# Nanobody design against an Okeania tetratricopeptide repeat protein

The target is a tetratricopeptide repeat protein from Okeania, possibly a single domain of it.

Target sequence: MAKRLAAPGKVEQGKKLVIEGKINEAISLFKEAQEFLPEIDLDPDTETKETDPAVVAKRLAATGKVE

Starting nanobody, numbered sequentially like the target: QVQLVESGGGLVQAGDSLRLSCAASGRTSDIYSIAWFRQAPGKEREFVAAIIWEYEITYYADSVRGRFTISKDNAKNTVNLRMNSLKSEDTAIYYCAAVFDSGGRSIFEPEVYDYWGQGTQVTVSS

The two are predicted to dock like this:
Amino acid sequence: MAKRLAAPGKVEQGKKLVIEGKINEAISLFKEAQEFLPEIDLDPDTETKETDPAVVAKRLAATGKVE
Amino acid sequence: QVQLVESGGGLVQAGDSLRLSCAASGRTSDIYSIAWFRQAPGKEREFVAAIIWEYEITYYADSVRGRFTISKDNAKNTVNLRMNSLKSEDTAIYYCAAVFDSGGRSIFEPEVYDYWGQGTQVTVSS
Repeated sequence: MAKRLAAPGKVEQGKKLVIEGKINEAISLFKEAQEFLPEIDLDPDTETKETDPAVVAKRLAATGKVE
Repeated sequence: QVQLVESGGGLVQAGDSLRLSCAASGRTSDIYSIAWFRQAPGKEREFVAAIIWEYEITYYADSVRGRFTISKDNAKNTVNLRMNSLKSEDTAIYYCAAVFDSGGRSIFEPEVYDYWGQGTQVTVSS
């Protein structure tokens, strides 16, 4: 129960790490979220469900939202 | 150890395109990130673009986003920087750099990078 509730937060943290260039840590968090909730959408801001950590990381890094 | 050799620099007109290459040799399987930095006279070395070696995830400085494309050619162990719509402010010596382990430090900072090429000059005249 608690792990499933934490999964979206891990996705958001992973997205921040992608923007910071910390890819290994980001991938680890995305995979951890998937362990908690196997079909979680790693990229909920798109219309297409995304479950591949590397694909979401590529999209986020390419947008250049460096903060 | 890894060795990096840049090529492709030159003199071009504003609006032109250029393609820089960074040939990597040695322990290339250990590379975490390869990045391009540039340094104009009297200025500090600044980040241009980076590629995460394993995942080919790319990053760009705001000043070049949409104009420059970084990519990796796995068959040749080279990283390319295609530079379109060049401007006079792009004039600089371009360096490629590599790091095996950033240690949680920013890959956008030149201090993180342990291996550097000799640089290649890009000059954009109006």

Every structure and binding effect here comes from computation rather than measurement.

## Across the three CDR loops

Round 1 mutates the binder's Tyr32 to Glu, Thr58 to Pro and Ser102 to Thr. Tyr32 hydrogen-bonds to the backbone of target Gly21 and Ile23, Thr58 grazes target Ala61 and Ala62, and Ser102 has no lasting contact. Our calculations indicate that these mutations disfavor complex formation. No reliable pose emerges, leaving the cause open, and the starting design remains the incumbent.

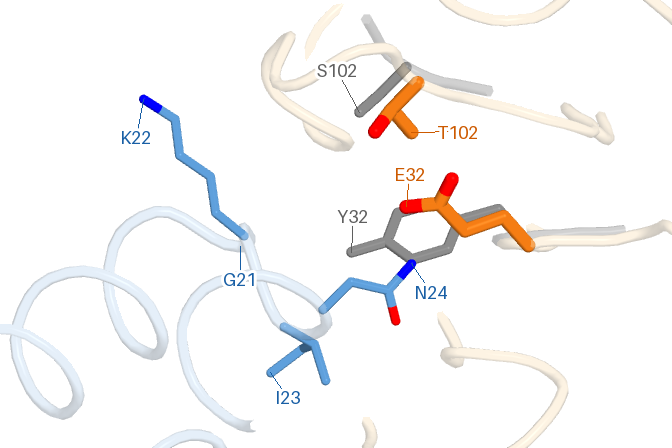
Tyr32 to Glu and Ser102 to Thr near target Gly21 to Asn24, with old side chains gray, new ones orange and target residues blue. Dashes in these pictures mark polar contacts in a single prediction; the text goes by what most predictions agree on, which may be fewer bonds.

Round 2 changes Tyr55 to His, Tyr59 to Arg and Gly104 to Ala. Tyr55 rests on target Ile23 and Ile27, and Gly104 brushes target Lys22. Tyr59 covers target Gly21 and Ala61 and hydrogen-bonds to the target's Val18 backbone. As modeled, the set severely impairs binding. The binder cannot be placed with confidence, but charged arginine plausibly suits this nonpolar patch poorly.

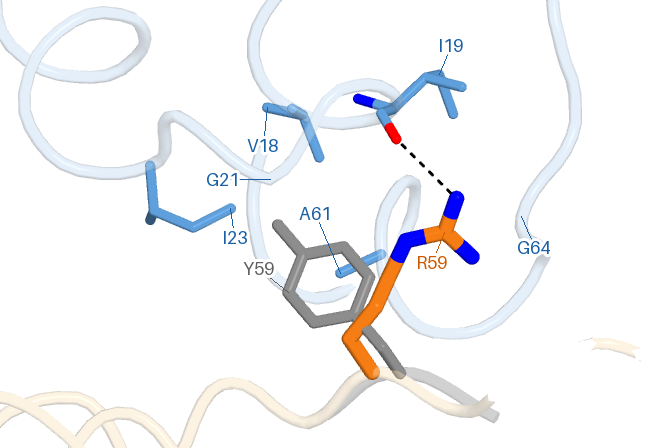
Tyr59 to Arg near target Val18, Gly21 and Ala61.

Round 3 takes Glu56 to Asp and Phe108 to Ile. Glu56 skims target Lys58, while Phe108 lies against target Glu20 and Val66. Predicted binding comes out weaker than the incumbent's. The pose is uncertain, though isoleucine may lack the ring's reach.

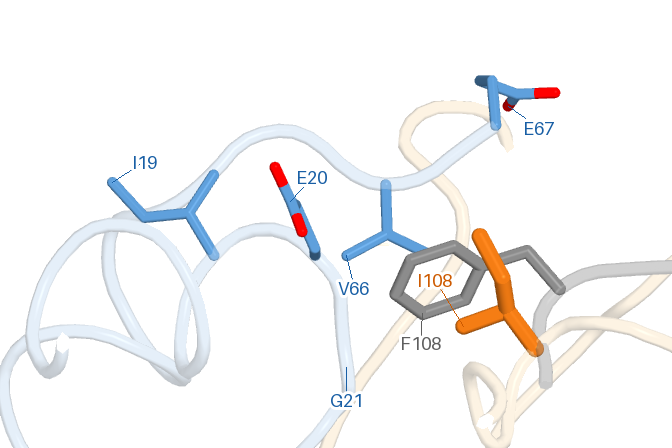
Phe108 to Ile near target Glu20, Gly21 and Val66.

Round 4 combines Tyr32 to Thr, Ile34 to Val and Glu56 to Asp. Tyr32 bonds to the backbone of target Gly21 and Ile23, Ile34 has no lasting contact, and Glu56 skims target Lys58. Carrying these, the binder is greatly improved in predicted binding and becomes the incumbent.

Thr32 and Val34 make no persistent contact, and Asp56 still only skims target Lys58. Elsewhere, Tyr55 leaves target Ile23 and Arg65 loses its bond to the target's Gly64 backbone. CDR3, however, gains hydrogen bonds: Ser102 and the Gly103 backbone reach target Asn24, and Ser106 reaches the target's Glu20 backbone. Smaller CDR1 side chains may let CDR3 settle closer, although no mutation is tested alone.

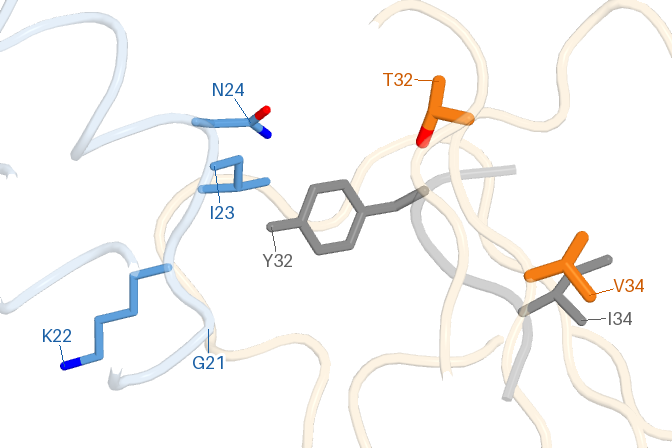
Tyr32 to Thr and Ile34 to Val, with target Gly21 to Asn24.

## The CDR2 edge and CDR3

Round 5 tries Thr58 to Pro, Phe100 to Arg and Ser102 to Thr. Thr58 grazes target Ala61 and Ala62, Phe100 has no stable contact, and Ser102 bonds to target Asn24. Binding holds about steady, per the model, so the incumbent stays. Pro58 makes only light contact and Arg100 none that lasts. Positions 102 and 103 let go of target Asn24, and the Tyr55 backbone releases target Lys58. New backbone bonds, from Asp56 to target Lys58 and Gly104 to target Glu25, may compensate.

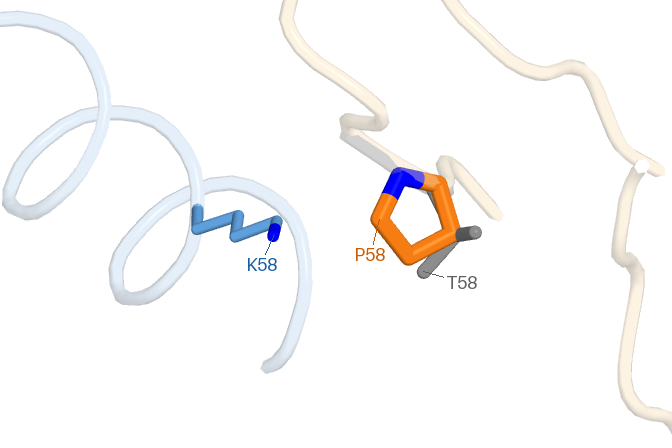
Thr58 to Pro beside target Lys58.

Round 6 mutates Arg105 to Gln and Phe108 to Ser. Arg105 brushes target Gly21 and Lys22, and Phe108 now covers target Glu20 and Gly21. Calculations indicate that the pair strongly disfavors complex formation. Gln105 keeps the light contacts, but Ser108 disengages and the Tyr55 backbone bond disappears. Losing the ring's broad surface is the likeliest cause.

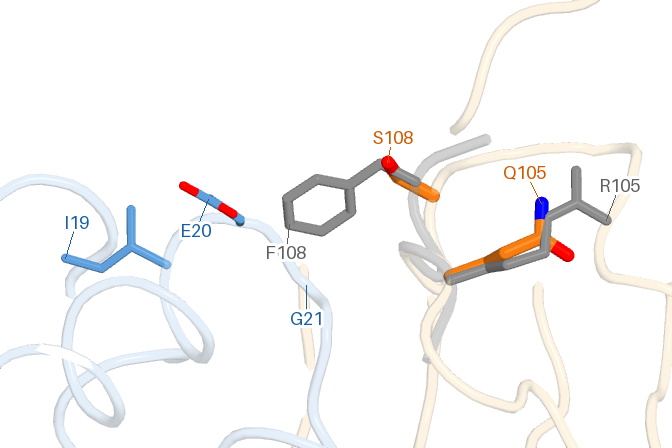
Phe108 to Ser and Arg105 to Gln near target Ile19, Glu20 and Gly21.

Round 7 retests Thr58 to Pro and Phe100 to Arg, at the lightly touching and noncontacting sites of round 5, while keeping Ser102. The modeled pair appears to leave binding essentially unaffected and is not retained. Pro58 leans on target Lys58, Arg100 stays uninvolved, and the Tyr55 backbone bond is lost again. Comparison with round 5 suggests that serine versus threonine at 102 matters little here.

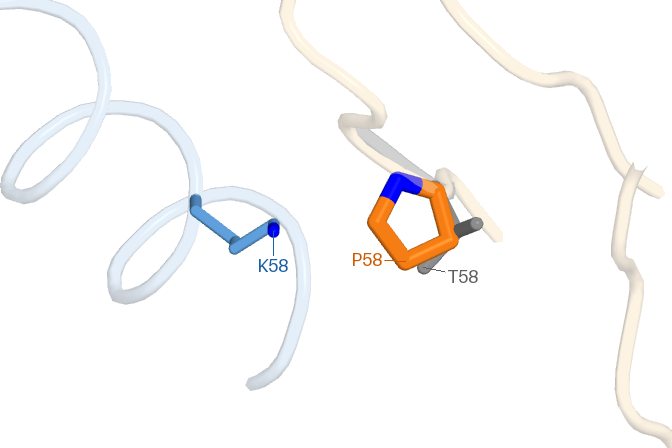
Thr58 to Pro next to target Lys58.

Round 8 changes Ile52 to Val, Ser102 to Asn and Phe108 to Tyr. These residues meet target Ile23, Asn24 and the Glu20–Gly21 pair, respectively. Computed binding comes out weaker than the incumbent's. Val52 and Tyr108 preserve the packing, and Tyr108 adds a hydrogen bond to the target's Ile19 backbone. Both 102 and 103 lose their bonds to target Asn24, which may outweigh that gain.

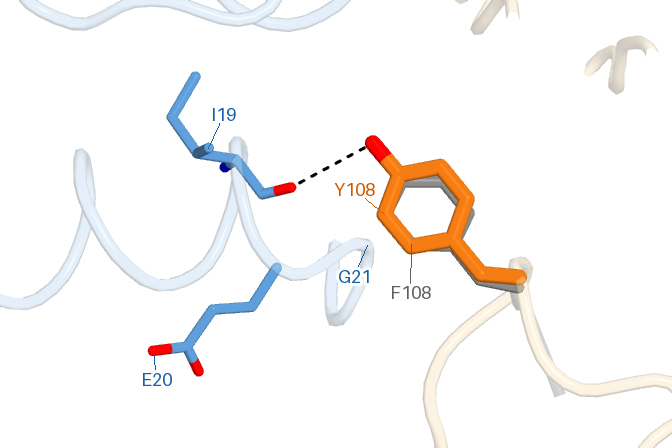
Phe108 to Tyr near target Ile19, Glu20 and Gly21.

Round 9 takes Tyr55 to Gly, Ser102 to Asn and Gly103 to Pro. Tyr55 rests on target Ile27 and Ala54, with a backbone bond to target Lys58, and the other two bond to target Asn24. The resulting binder is heavily impaired in predicted binding. Asn102 keeps its bond, but Gly55 and Pro103 make only glancing contact. Glycine has no side chain to cover the helices and proline has no backbone NH to donate, so both may contribute.

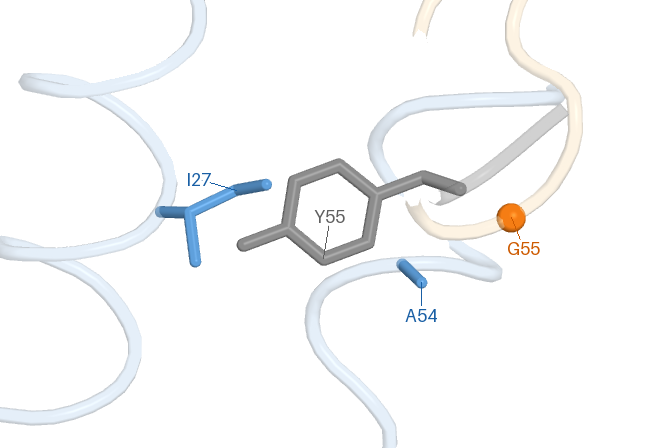
Tyr55 to Gly near target Ile27 and Ala54.

Round 10 tries Ser106 to Asp and Phe108 to Leu. Ser106 bonds to the target's Glu20 backbone, and Phe108 covers target Glu20 and Gly21. Binding drops sharply, per the model. Both replacements merely graze the target, and the Ser102 and Tyr55 hydrogen bonds vanish. Aspartate cannot normally donate to a backbone carbonyl and may repel target Glu20, while leucine lacks a flat face.

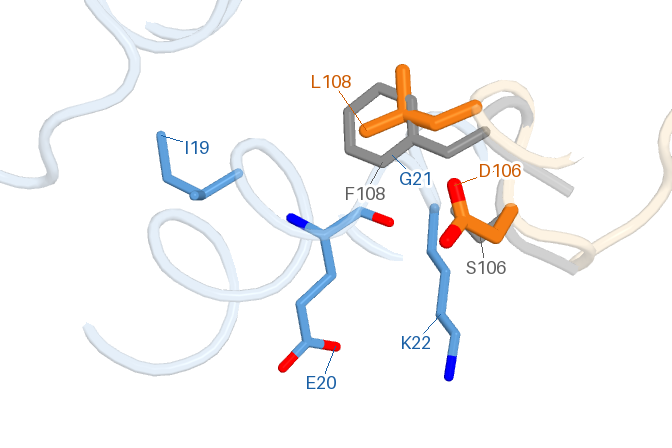
Phe108 to Leu and Ser106 to Asp near target Ile19 to Lys22.

## The nonpolar CDR2 patch and positions 106 to 108

Round 11 mutates Ile57 to Pro, Asp101 to Thr and Ser106 to Leu. Ile57 nestles against target Ile23, Ala57 and Lys58. Asp101 brushes target Asn24, and Ser106 bonds to the target's Glu20 backbone. Calculations indicate that the set strongly disfavors complex formation. No dependable pose results; proline could distort CDR2, and leucine removes a bonding hydroxyl.

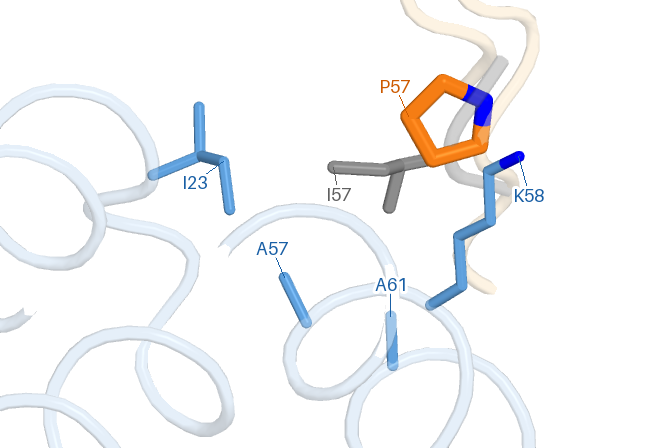
Ile57 to Pro, overlaid on the earlier design's pose, with target Ile23, Ala57, Lys58 and Ala61.

Round 12 changes Asp56 to Gly, Tyr59 to Ile and Phe108 to Asn. Asp56 skims target Lys58, and Phe108 covers target Glu20 and Gly21. Tyr59 lies across target Val18, Gly21 and Ala61, bonding to the backbone of the first. As modeled, the mutations badly impair binding. The placement is unresolved, but removing two interface rings probably costs considerable packing.

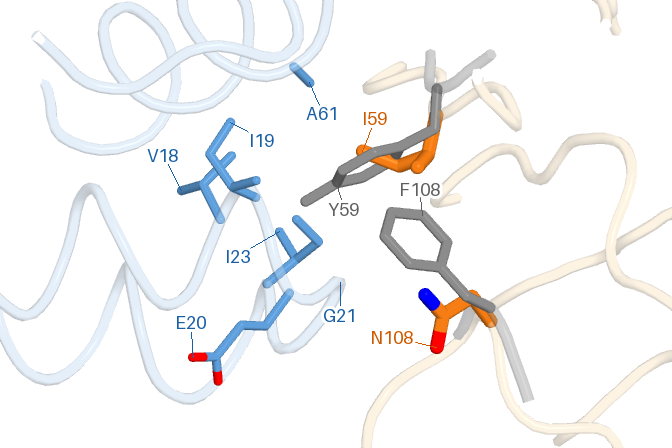
Tyr59 to Ile and Phe108 to Asn near target Val18 to Gly21, Ile23 and Ala61.

Round 13 combines Ile57 to Asn, Tyr59 to Ile and Ser106 to Glu. The first two pack around target Ile23 and Ala61, and Tyr59 and Ser106 bond to the target backbone. Predicted binding comes out far weaker than the incumbent's. Without a trustworthy pose, chemistry offers only suggestions: Asn57 is polar at a greasy site, Ile59 has no hydroxyl, and Glu106 brings like charge toward target Glu20.

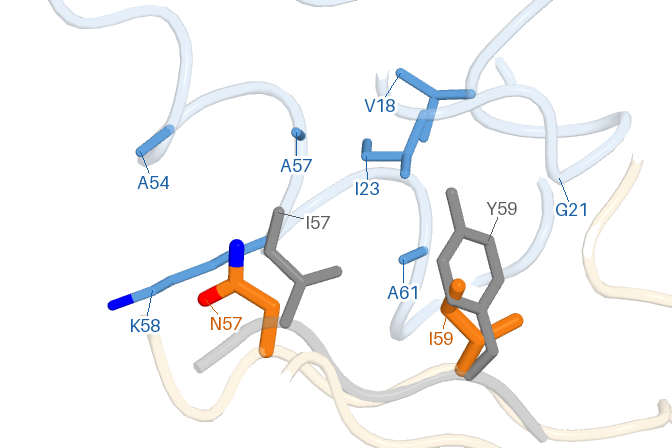
Ile57 to Asn and Tyr59 to Ile, overlaid on the earlier design's pose, with target Val18, Ile23, Ala57 and Ala61.

Round 14 takes Ile52 to Asn, Ser106 to Arg and Phe108 to Leu. Ile52 presses on target Ile23, while the other two engage target Glu20. With these, the binder is greatly impaired in computed binding and has no settled pose. A positive charge at 106 does not rescue Leu108 in this combination. Small size may matter more than charge there, though Asn52 also sacrifices nonpolar surface.

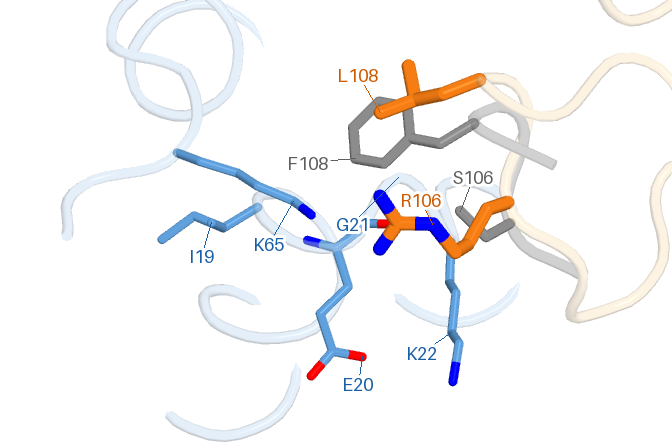
Ser106 to Arg and Phe108 to Leu near target Ile19 to Lys22 and Lys65.

## The rim and the Gly21 turn

Round 15 tries Thr58 to Ser and Gly104 to Asn. Thr58 grazes target Ala61 and Ala62, and Gly104 brushes target Lys22 and Glu25. Binding rises, per the model, making this the incumbent. The new residues keep the same faint contacts and the Tyr55 backbone bond is lost, so the contacts do not explain the gain.

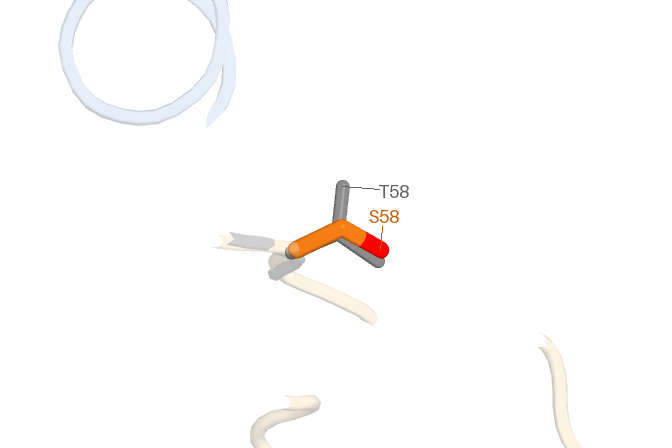
Thr58 to Ser, with no target residue near enough to draw.

Round 16 mutates Asn104 back to Gly, Ile107 to Val and Phe108 to Arg. Asn104 brushes target Lys22 and Glu25. Ile107 packs against target Gly21 and shares a backbone hydrogen bond with it, and Phe108 covers target Glu20 and Gly21. Calculations indicate that the set disfavors complex formation. Val107 keeps its contacts and Ser106 now leans on target Gly21, but Arg108 only grazes target Ile19 and Glu20. Lost ring packing, the reversion at 104, or both may be responsible.

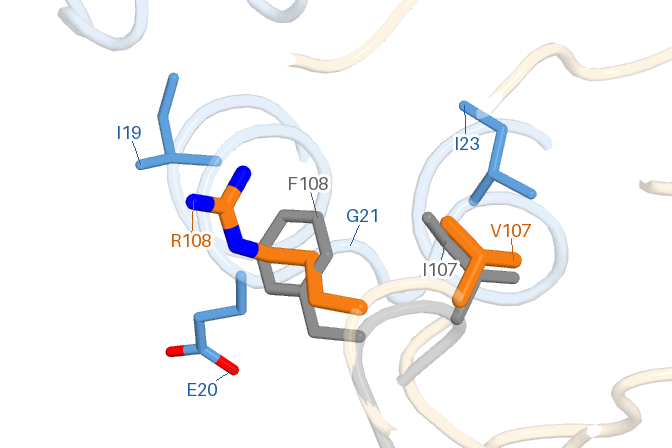
Phe108 to Arg and Ile107 to Val near target Ile19, Glu20, Gly21 and Ile23.

## The complex and the target's preferences

The best design comes from round 15 and carries Thr32, Val34, Asp56, Ser58 and Asn104. Its predicted binding is far better than the start's, with moderate confidence in the interface.

Final sequence: QVQLVESGGGLVQAGDSLRLSCAASGRTSDITSVAWFRQAPGKEREFVAAIIWEYDISYYADSVRGRFTISKDNAKNTVNLRMNSLKSEDTAIYYCAAVFDSGNRSIFEPEVYDYWGQGTQVTVSS

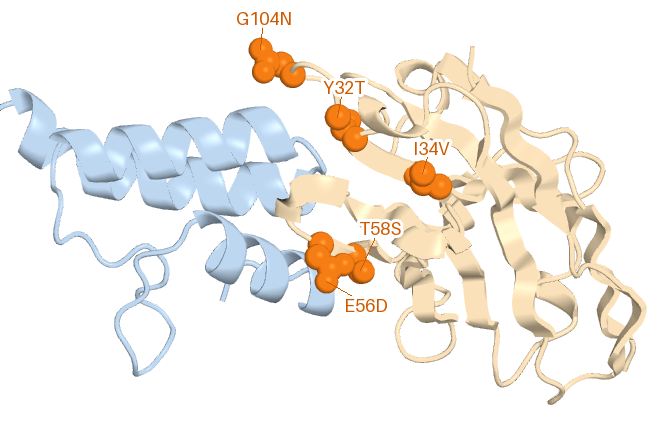
The final complex, with the target pale blue, the binder pale orange and side chains that differ from the start as orange spheres.

The predictions favor nonpolar CDR2 side chains against the target's helices: Ile52 and Ile57 at target Ile23, and Tyr55 over target Ile27 and Ala54. Tyr59 supplies both a ring over target Gly21 and Ala61 and a hydroxyl for the target's Val18 backbone. Framework Arg65 adds contacts with target Ala62 and Thr63.

In CDR3, they favor small residues that hydrogen-bond: Ser102 and Gly103 at target Asn24, and Ser106 at the target's Glu20 backbone. Ile107 and the Phe108 ring cover the target's Gly21 turn. Both gains come from mutations at or beyond the rim, the larger including smaller side chains at 32 and 34, while 58 and 100 appear tolerant.

The predictions discourage replacing the rings at 55, 59 and 108, putting polar residues at 52 or 57, placing proline at 57 or 103, and adding bulk or charge at 106. Because every round combines mutations, these preferences for individual positions remain inferences.